# Substitutions in a minibinder against a Gemmatimonadota eL8/eL30/eS12/Gadd45 domain protein

The target is a ribosomal protein eL8/eL30/eS12/Gadd45 domain-containing protein from Gemmatimonadota.

Target sequence: MGTTPAAASEPLLRLLGLGVRARTVVLGVEPVRTALKAGKIVCVIAAADLSPRANEKVVRLAQAKKIPVVPGPTAGELGERLGRPAIMVAGVLDRALARGLMQSARVEPRRED

Starting binder: QYWVPYLIKAKSEEELIRKALKKLMKELNLPPEEALDKLILDKIVASGNVHARAFEEDGYIYANFFILKN

Every structure and effect on binding here is a computed prediction, not a measurement.

## Step 1: P5A/L7M

Problem: Is P5A/L7M predicted to disrupt the starting binder's association with the target?

Solution: No, predicted association is promoted, and this variant becomes the reference. In the binder's first strand, P5 rests against target V59, Q63 and V69, whereas A5 makes a backbone hydrogen bond to target Q63. Alanine has the backbone NH that proline lacks, which may help. M7 keeps leucine's packing on target P52 and N55.

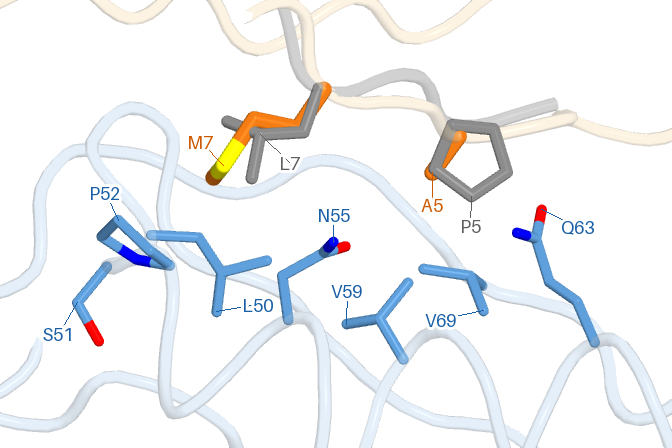
P5A/L7M near target P52, N55, V59 and Q63, with old side chains gray, new ones orange and target residues blue. The close-ups each come from a single predicted structure, whose polar contacts are dashed; some don't hold up in repeat predictions, and the text doesn't count them.

## Step 2: G48Q/H51R/F55Y

Problem: Up, down or flat: how does G48Q/H51R/F55Y affect predicted binding?

Solution: Up, and the variant becomes the reference. In the second strand, R51 lies against target P71 as histidine did. Y55 stays on target D49 and trades phenylalanine's contact with target P52 for a hydrogen bond to the target L50 backbone, a plausible benefit of its hydroxyl. Loop residue Q48 merely grazes target E108. No substitution can take sole credit.

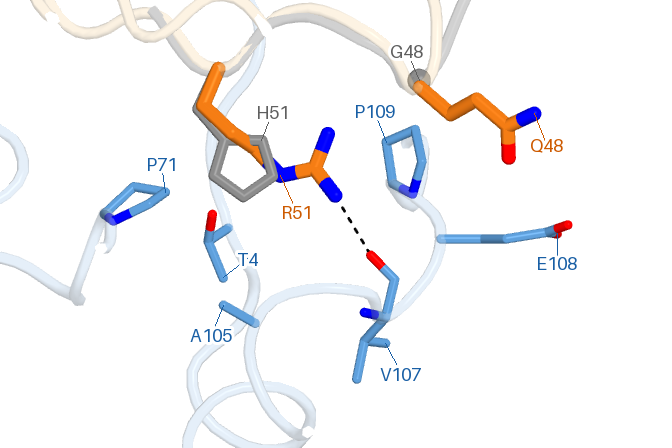
H51R and G48Q near target P71, A105 and E108.

## Step 3: A46V/R53W

Problem: Can you tell whether A46V/R53W damages the modelled interface?

Solution: Yes, binding likely suffers greatly, so the reference stands. In the second strand, W53 keeps arginine's contacts with target A48 and D49 and adds target T74. In the second helix, V46 newly reaches target M1, and I44 meets target T3. These gains do not explain the decline, but removing a positive charge beside acidic target D49 might.

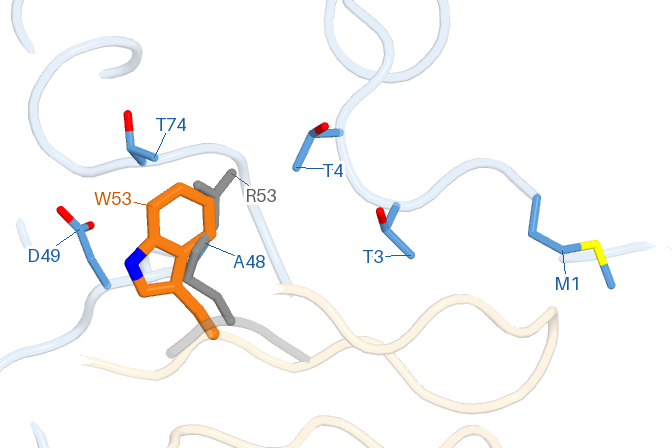
R53W near target A48, D49 and T74.

## Step 4: A5L/Q48M

Problem: True or false: A5L/Q48M is expected to outperform the reference in binding.

Solution: False, it is expected to underperform and is dropped. L5 touches target N55 but lacks alanine's backbone bond to target Q63, and M48 loses the faint contact with target E108. Binder Q1 gains a hydrogen bond to target R106, while binder N64 stops packing on target L50. Leucine's bulk may unsettle the neighboring strands.

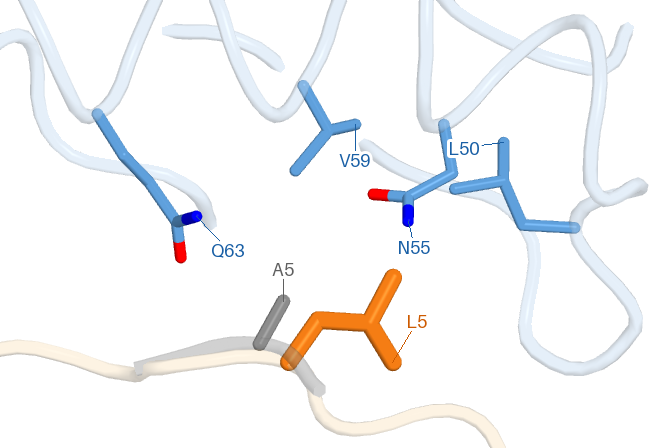
A5L near target L50, N55, V59 and Q63.

## Step 5: S47D/R51E/F66N

Problem: May I ask whether S47D/R51E/F66N is bad news for predicted binding?

Solution: Yes, very bad news, and the reference stays. The variant cannot be placed reliably on the target. In the reference, helical S47 has no steady contact, R51 packs on target P71, and third-strand F66 covers target A46 and P71. Acidic glutamate and small, polar asparagine probably suit this nonpolar patch poorly.

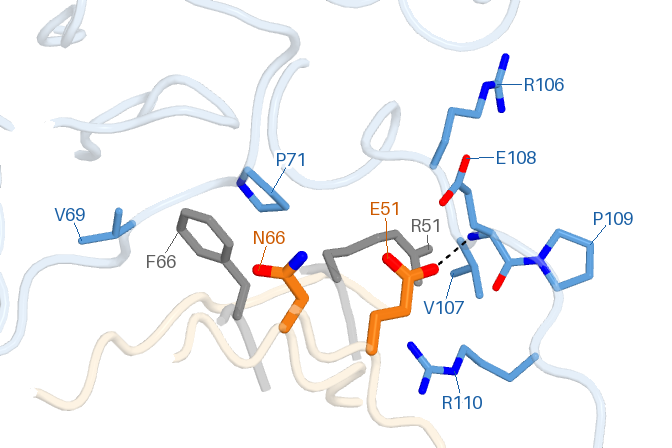
R51E and F66N near target V69, P71 and R106.

## Step 6: F65Y/F66L

Problem: Does F65Y/F66L disrupt the predicted association?

Solution: Yes, it is severely disrupted, with no dependable binding arrangement, so the variant is discarded. Leucine is hydrophobic but may not replace F66's flat ring over target A46 and P71. Its strand neighbor F65 has no steady target contact, so a hydroxyl there could instead disturb the binder's fold.

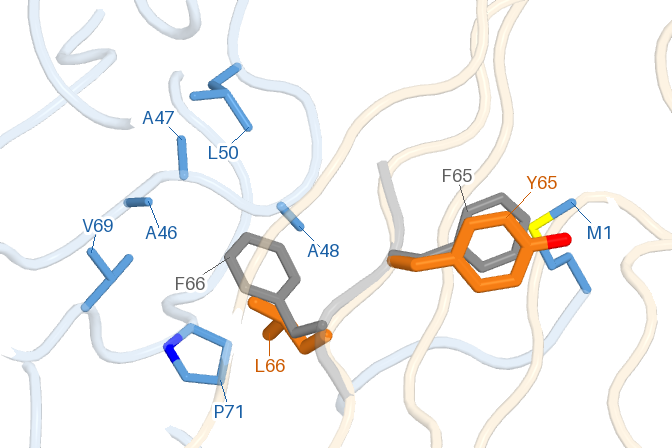
F66L and F65Y, laid onto the reference pose, near target A46, V69 and P71.

## Step 7: P31E/A46K

Problem: Does predicted binding go up, go down or stay flat with P31E/A46K?

Solution: Sharply down, and neither substitution is kept. Binder positions 31, in a loop, and 46, in a helix, lack steady target contacts before and after. Binder R51 leaves target P71, while binder Q1 gains a hydrogen bond to target R106. The effect seems indirect, and the contacts do not reveal its cause.

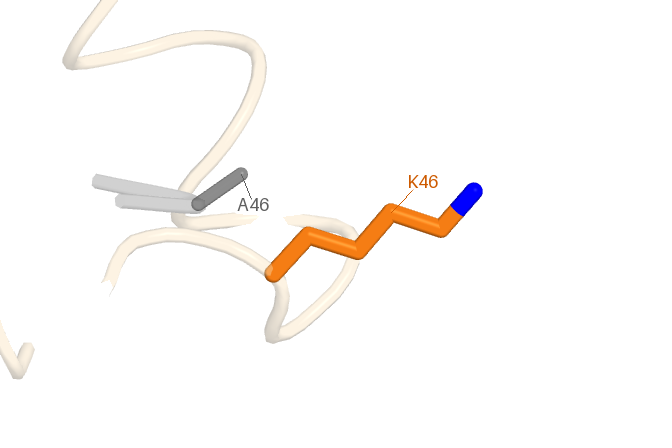
A46K, with the old binder laid onto the new pose and no target residue close enough to draw.

## Step 8: A52S/Y55V

Problem: Would you say A52S/Y55V damages the modelled interface?

Solution: Yes, binding likely suffers badly, and the reference remains. V55 still touches target D49, but its short, nonpolar side chain cannot supply tyrosine's hydrogen bond to the target L50 backbone, a likely cost. The binder shifts, bringing its E57 against target P52. Strand position 52 has no steady contact as either alanine or serine.

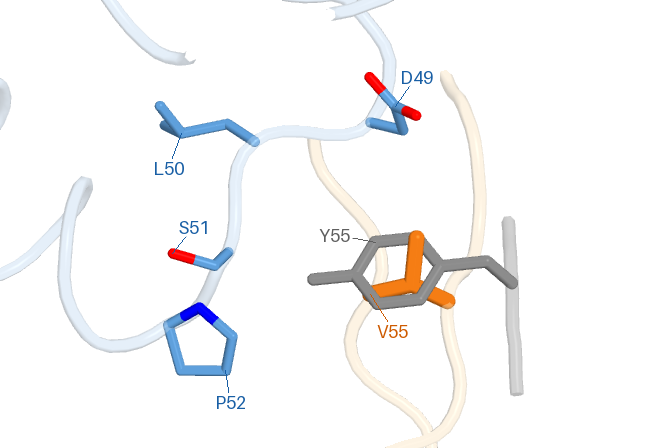
Y55V near target D49, L50 and P52.

## Step 9: F65L/F66Y

Problem: True or false: F65L/F66Y would beat the reference in predicted binding.

Solution: False, it would fall far short and is rejected. No trustworthy complex emerges. Y66 retains a ring but may bring an unwelcome hydroxyl to target A46 and P71. As in step 6, binder F65 changes too, so the two positions' effects cannot be separated.

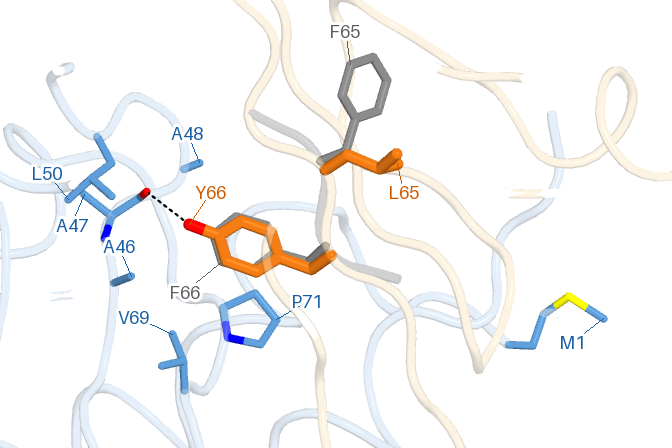
F66Y and F65L near target A46, V69 and P71.

## Step 10: A5L/R53G/Y55K

Problem: Is A5L/R53G/Y55K bad news for expected binding?

Solution: Yes, the expected loss is large, and the reference holds. G53 only brushes target A48 and gives up target D49. K55 touches target D49, S51 and M88 but lacks tyrosine's bond to target L50. Binder N64 also stops packing on target L50, while binder E57 reaches target P52. L5 packs on target V59 and this time keeps the bond to target Q63, so suspicion falls more on the second strand.

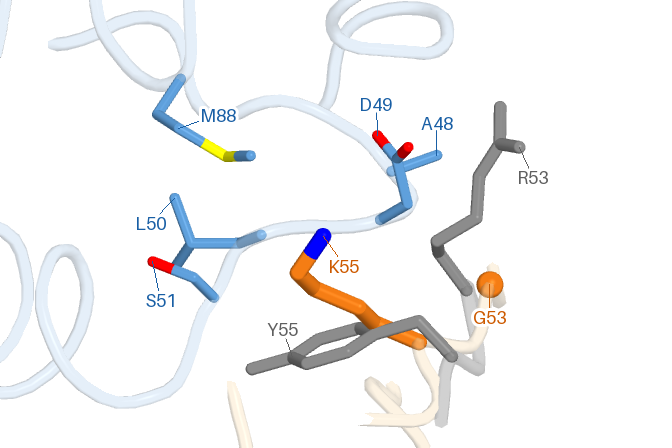
Y55K and R53G near target A48, D49 and M88, with the old binder laid onto the new pose.

## Step 11: Q48R/Y62W

Problem: Is Q48R/Y62W expected to disrupt association?

Solution: Yes, heavily, so the reference is unchanged. R48 skims target E108 just as glutamine does, and third-strand W62 packs on target P52 as tyrosine does. Opposite charges and a larger ring might look attractive, but the contacts are essentially the same and leave the decline unexplained.

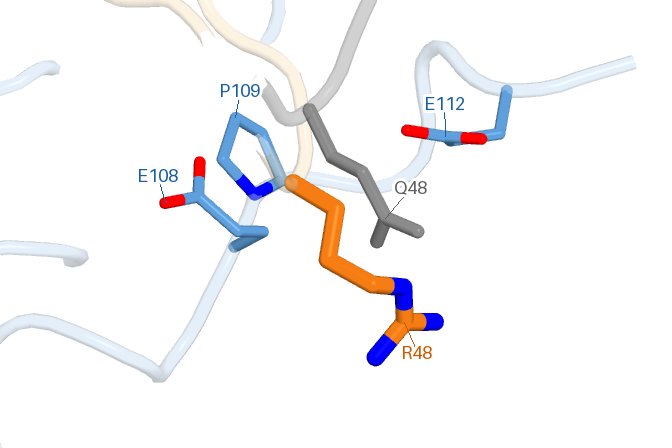
Q48R near target E108, P109 and E112.

## Step 12: W3A/Y6F

Problem: Answer up, down or flat: what does W3A/Y6F do to predicted binding?

Solution: Up, making this variant the reference. In the first strand, W3 packs on target P71, whereas A3 only lightly touches target Q63 and V69. The binder shifts, and its Y2 settles onto target P68, V69 and V70. Removing the bulky tryptophan may allow this fit. Position 6 has no steady contact either way, though an indirect contribution remains possible.

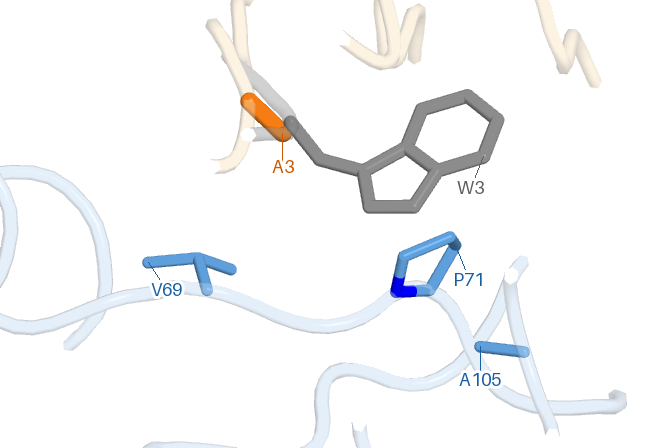
W3A near target V69, P71 and A105.

## Step 13: M7I/Y62V

Problem: Could you tell me whether M7I/Y62V harms the modelled interface?

Solution: Yes, binding likely suffers greatly, and the variant is set aside. Its position on the target is uncertain. In the reference, M7 and Y62 both press on target P52, with M7 also reaching target N55. Shorter, beta-branched side chains may leave that proline poorly covered.

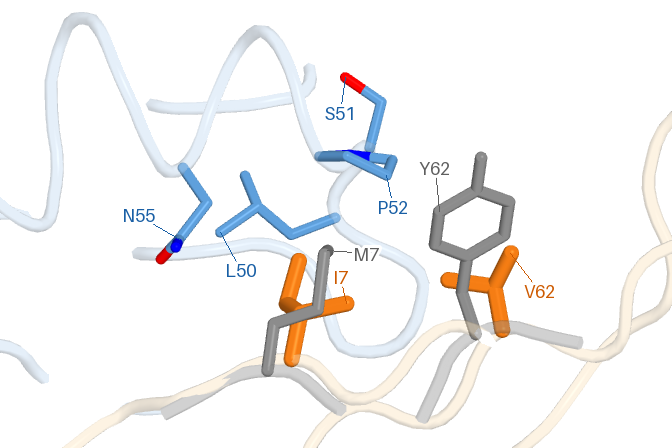
M7I and Y62V near target P52 and N55.

## Step 14: V50A/Y62T

Problem: True or false: V50A/Y62T is predicted to bind better than the reference.

Solution: False, it is predicted to do far worse and is not kept. Again no reliable complex forms. Threonine removes the ring that Y62 lays on target P52, a loss shared with step 13. Second-strand V50 has no steady target contact, but trimming it could loosen the binder's fold.

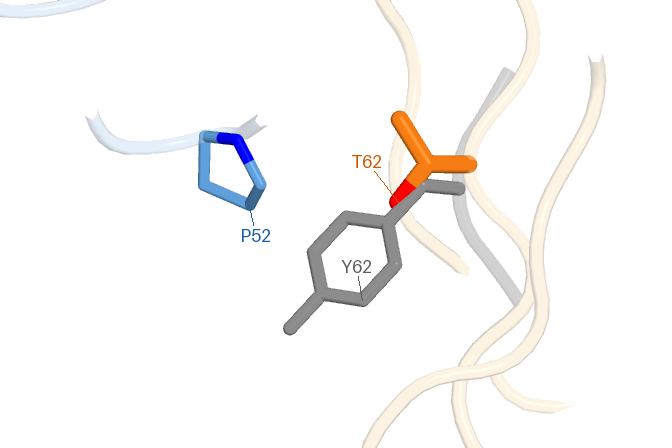
Y62T, laid onto the reference pose, beside target P52.

## Step 15: R51D/R53N

Problem: If you don't mind my asking, is R51D/R53N bad news for predicted binding?

Solution: Yes, very much so, and the reference stays. In the current reference, R51 packs on target P71 and hydrogen-bonds to the target A105 backbone. D51 trades these for a salt bridge with target R106, while N53 still touches target A48 and D49. The binder moves, and its Y2 loses target V69, V70 and the backbone bond to target M102. The salt bridge apparently cannot compensate.

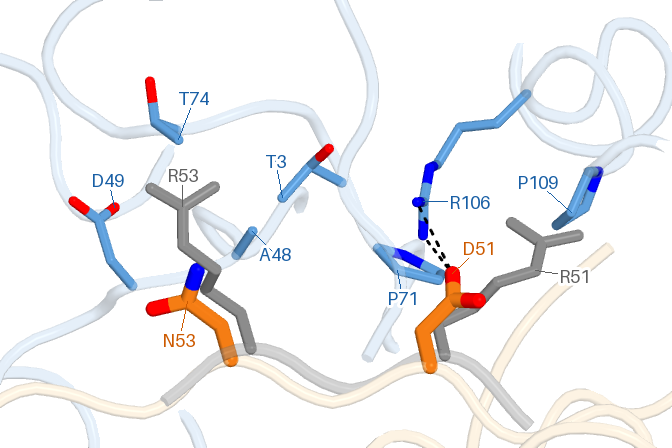
R51D and R53N near target A48, D49, P71 and R106.

## Step 16: R51A/L68M/K69F

Problem: Does R51A/L68M/K69F disrupt the modelled association?

Solution: Yes, severely, so none is carried forward. A51 and third-strand M68 both leave target P71 for target V107, and A51 lacks arginine's bond to target A105. Loop residue F69 loses lysine's backbone bond to target R106. In the shifted complex, binder A5 gains target V69, but binder Y2 leaves target P68, V69 and V70. As in step 15, R51 may be helping to hold Y2 in place.

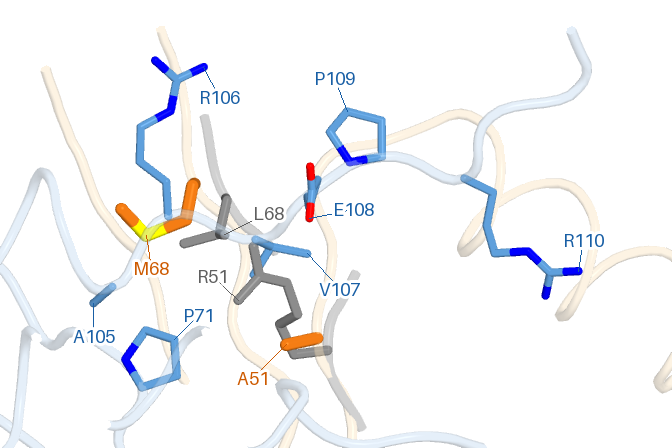
R51A and L68M near target P71, A105 and V107.

## Step 17: Y2H/N64E

Problem: Up, down or flat: where does Y2H/N64E take predicted binding?

Solution: Far down, and the reference stands. The variant finds no convincing placement. Loop residue Y2 packs on target P68, V69, V70, M102 and R106 and bonds to the target M102 backbone, a span histidine may be too small to cover. Third-strand N64 hydrogen-bonds to the backbone of target A48 and L50. Glutamate is longer, lacks asparagine's side-chain donor and brings negative charge near target D49. Either substitution could be responsible.

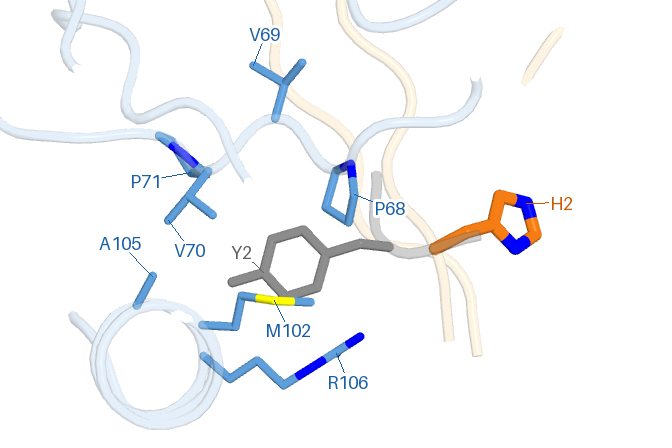
Y2H, laid onto the reference pose, near target P68, V70 and M102.

## The resulting design

The best design comes from step 12 and carries W3A/P5A/Y6F/L7M/G48Q/H51R/F55Y. Its predicted binding is far better than the starting binder's, and its interface is modelled with confidence.

Final binder: QYAVAFMIKAKSEEELIRKALKKLMKELNLPPEEALDKLILDKIVASQNVRARAYEEDGYIYANFFILKN

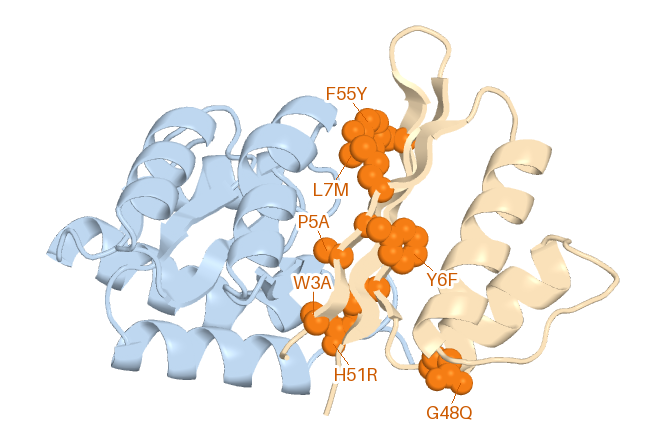
The whole final complex, with the target pale blue, the binder pale orange and side chains that differ from the start as orange spheres.

## What this target wants from a binder

Substitutions come in groups, so these preferences are inferences. Around target P68 to P71, the predictions favor nonpolar packing from binder Y2, F66, L68 and the long side chain of R51, with a small residue at position 3. Around target A48 to P52, they favor the binder's positively charged R53, hydrogen-bonding Y55 and N64, and M7 with Y62 to cover the proline. Binder A5 and K69 add backbone hydrogen bonds to target Q63 and R106.

The predictions disfavor acidic or short residues at binder position 51, leucine at 5, and replacing R53, Y55, Y62 or the F65 and F66 pair. Extra contacts or a new salt bridge do not guarantee better predicted binding, and positions that make no target contact are not necessarily free to change.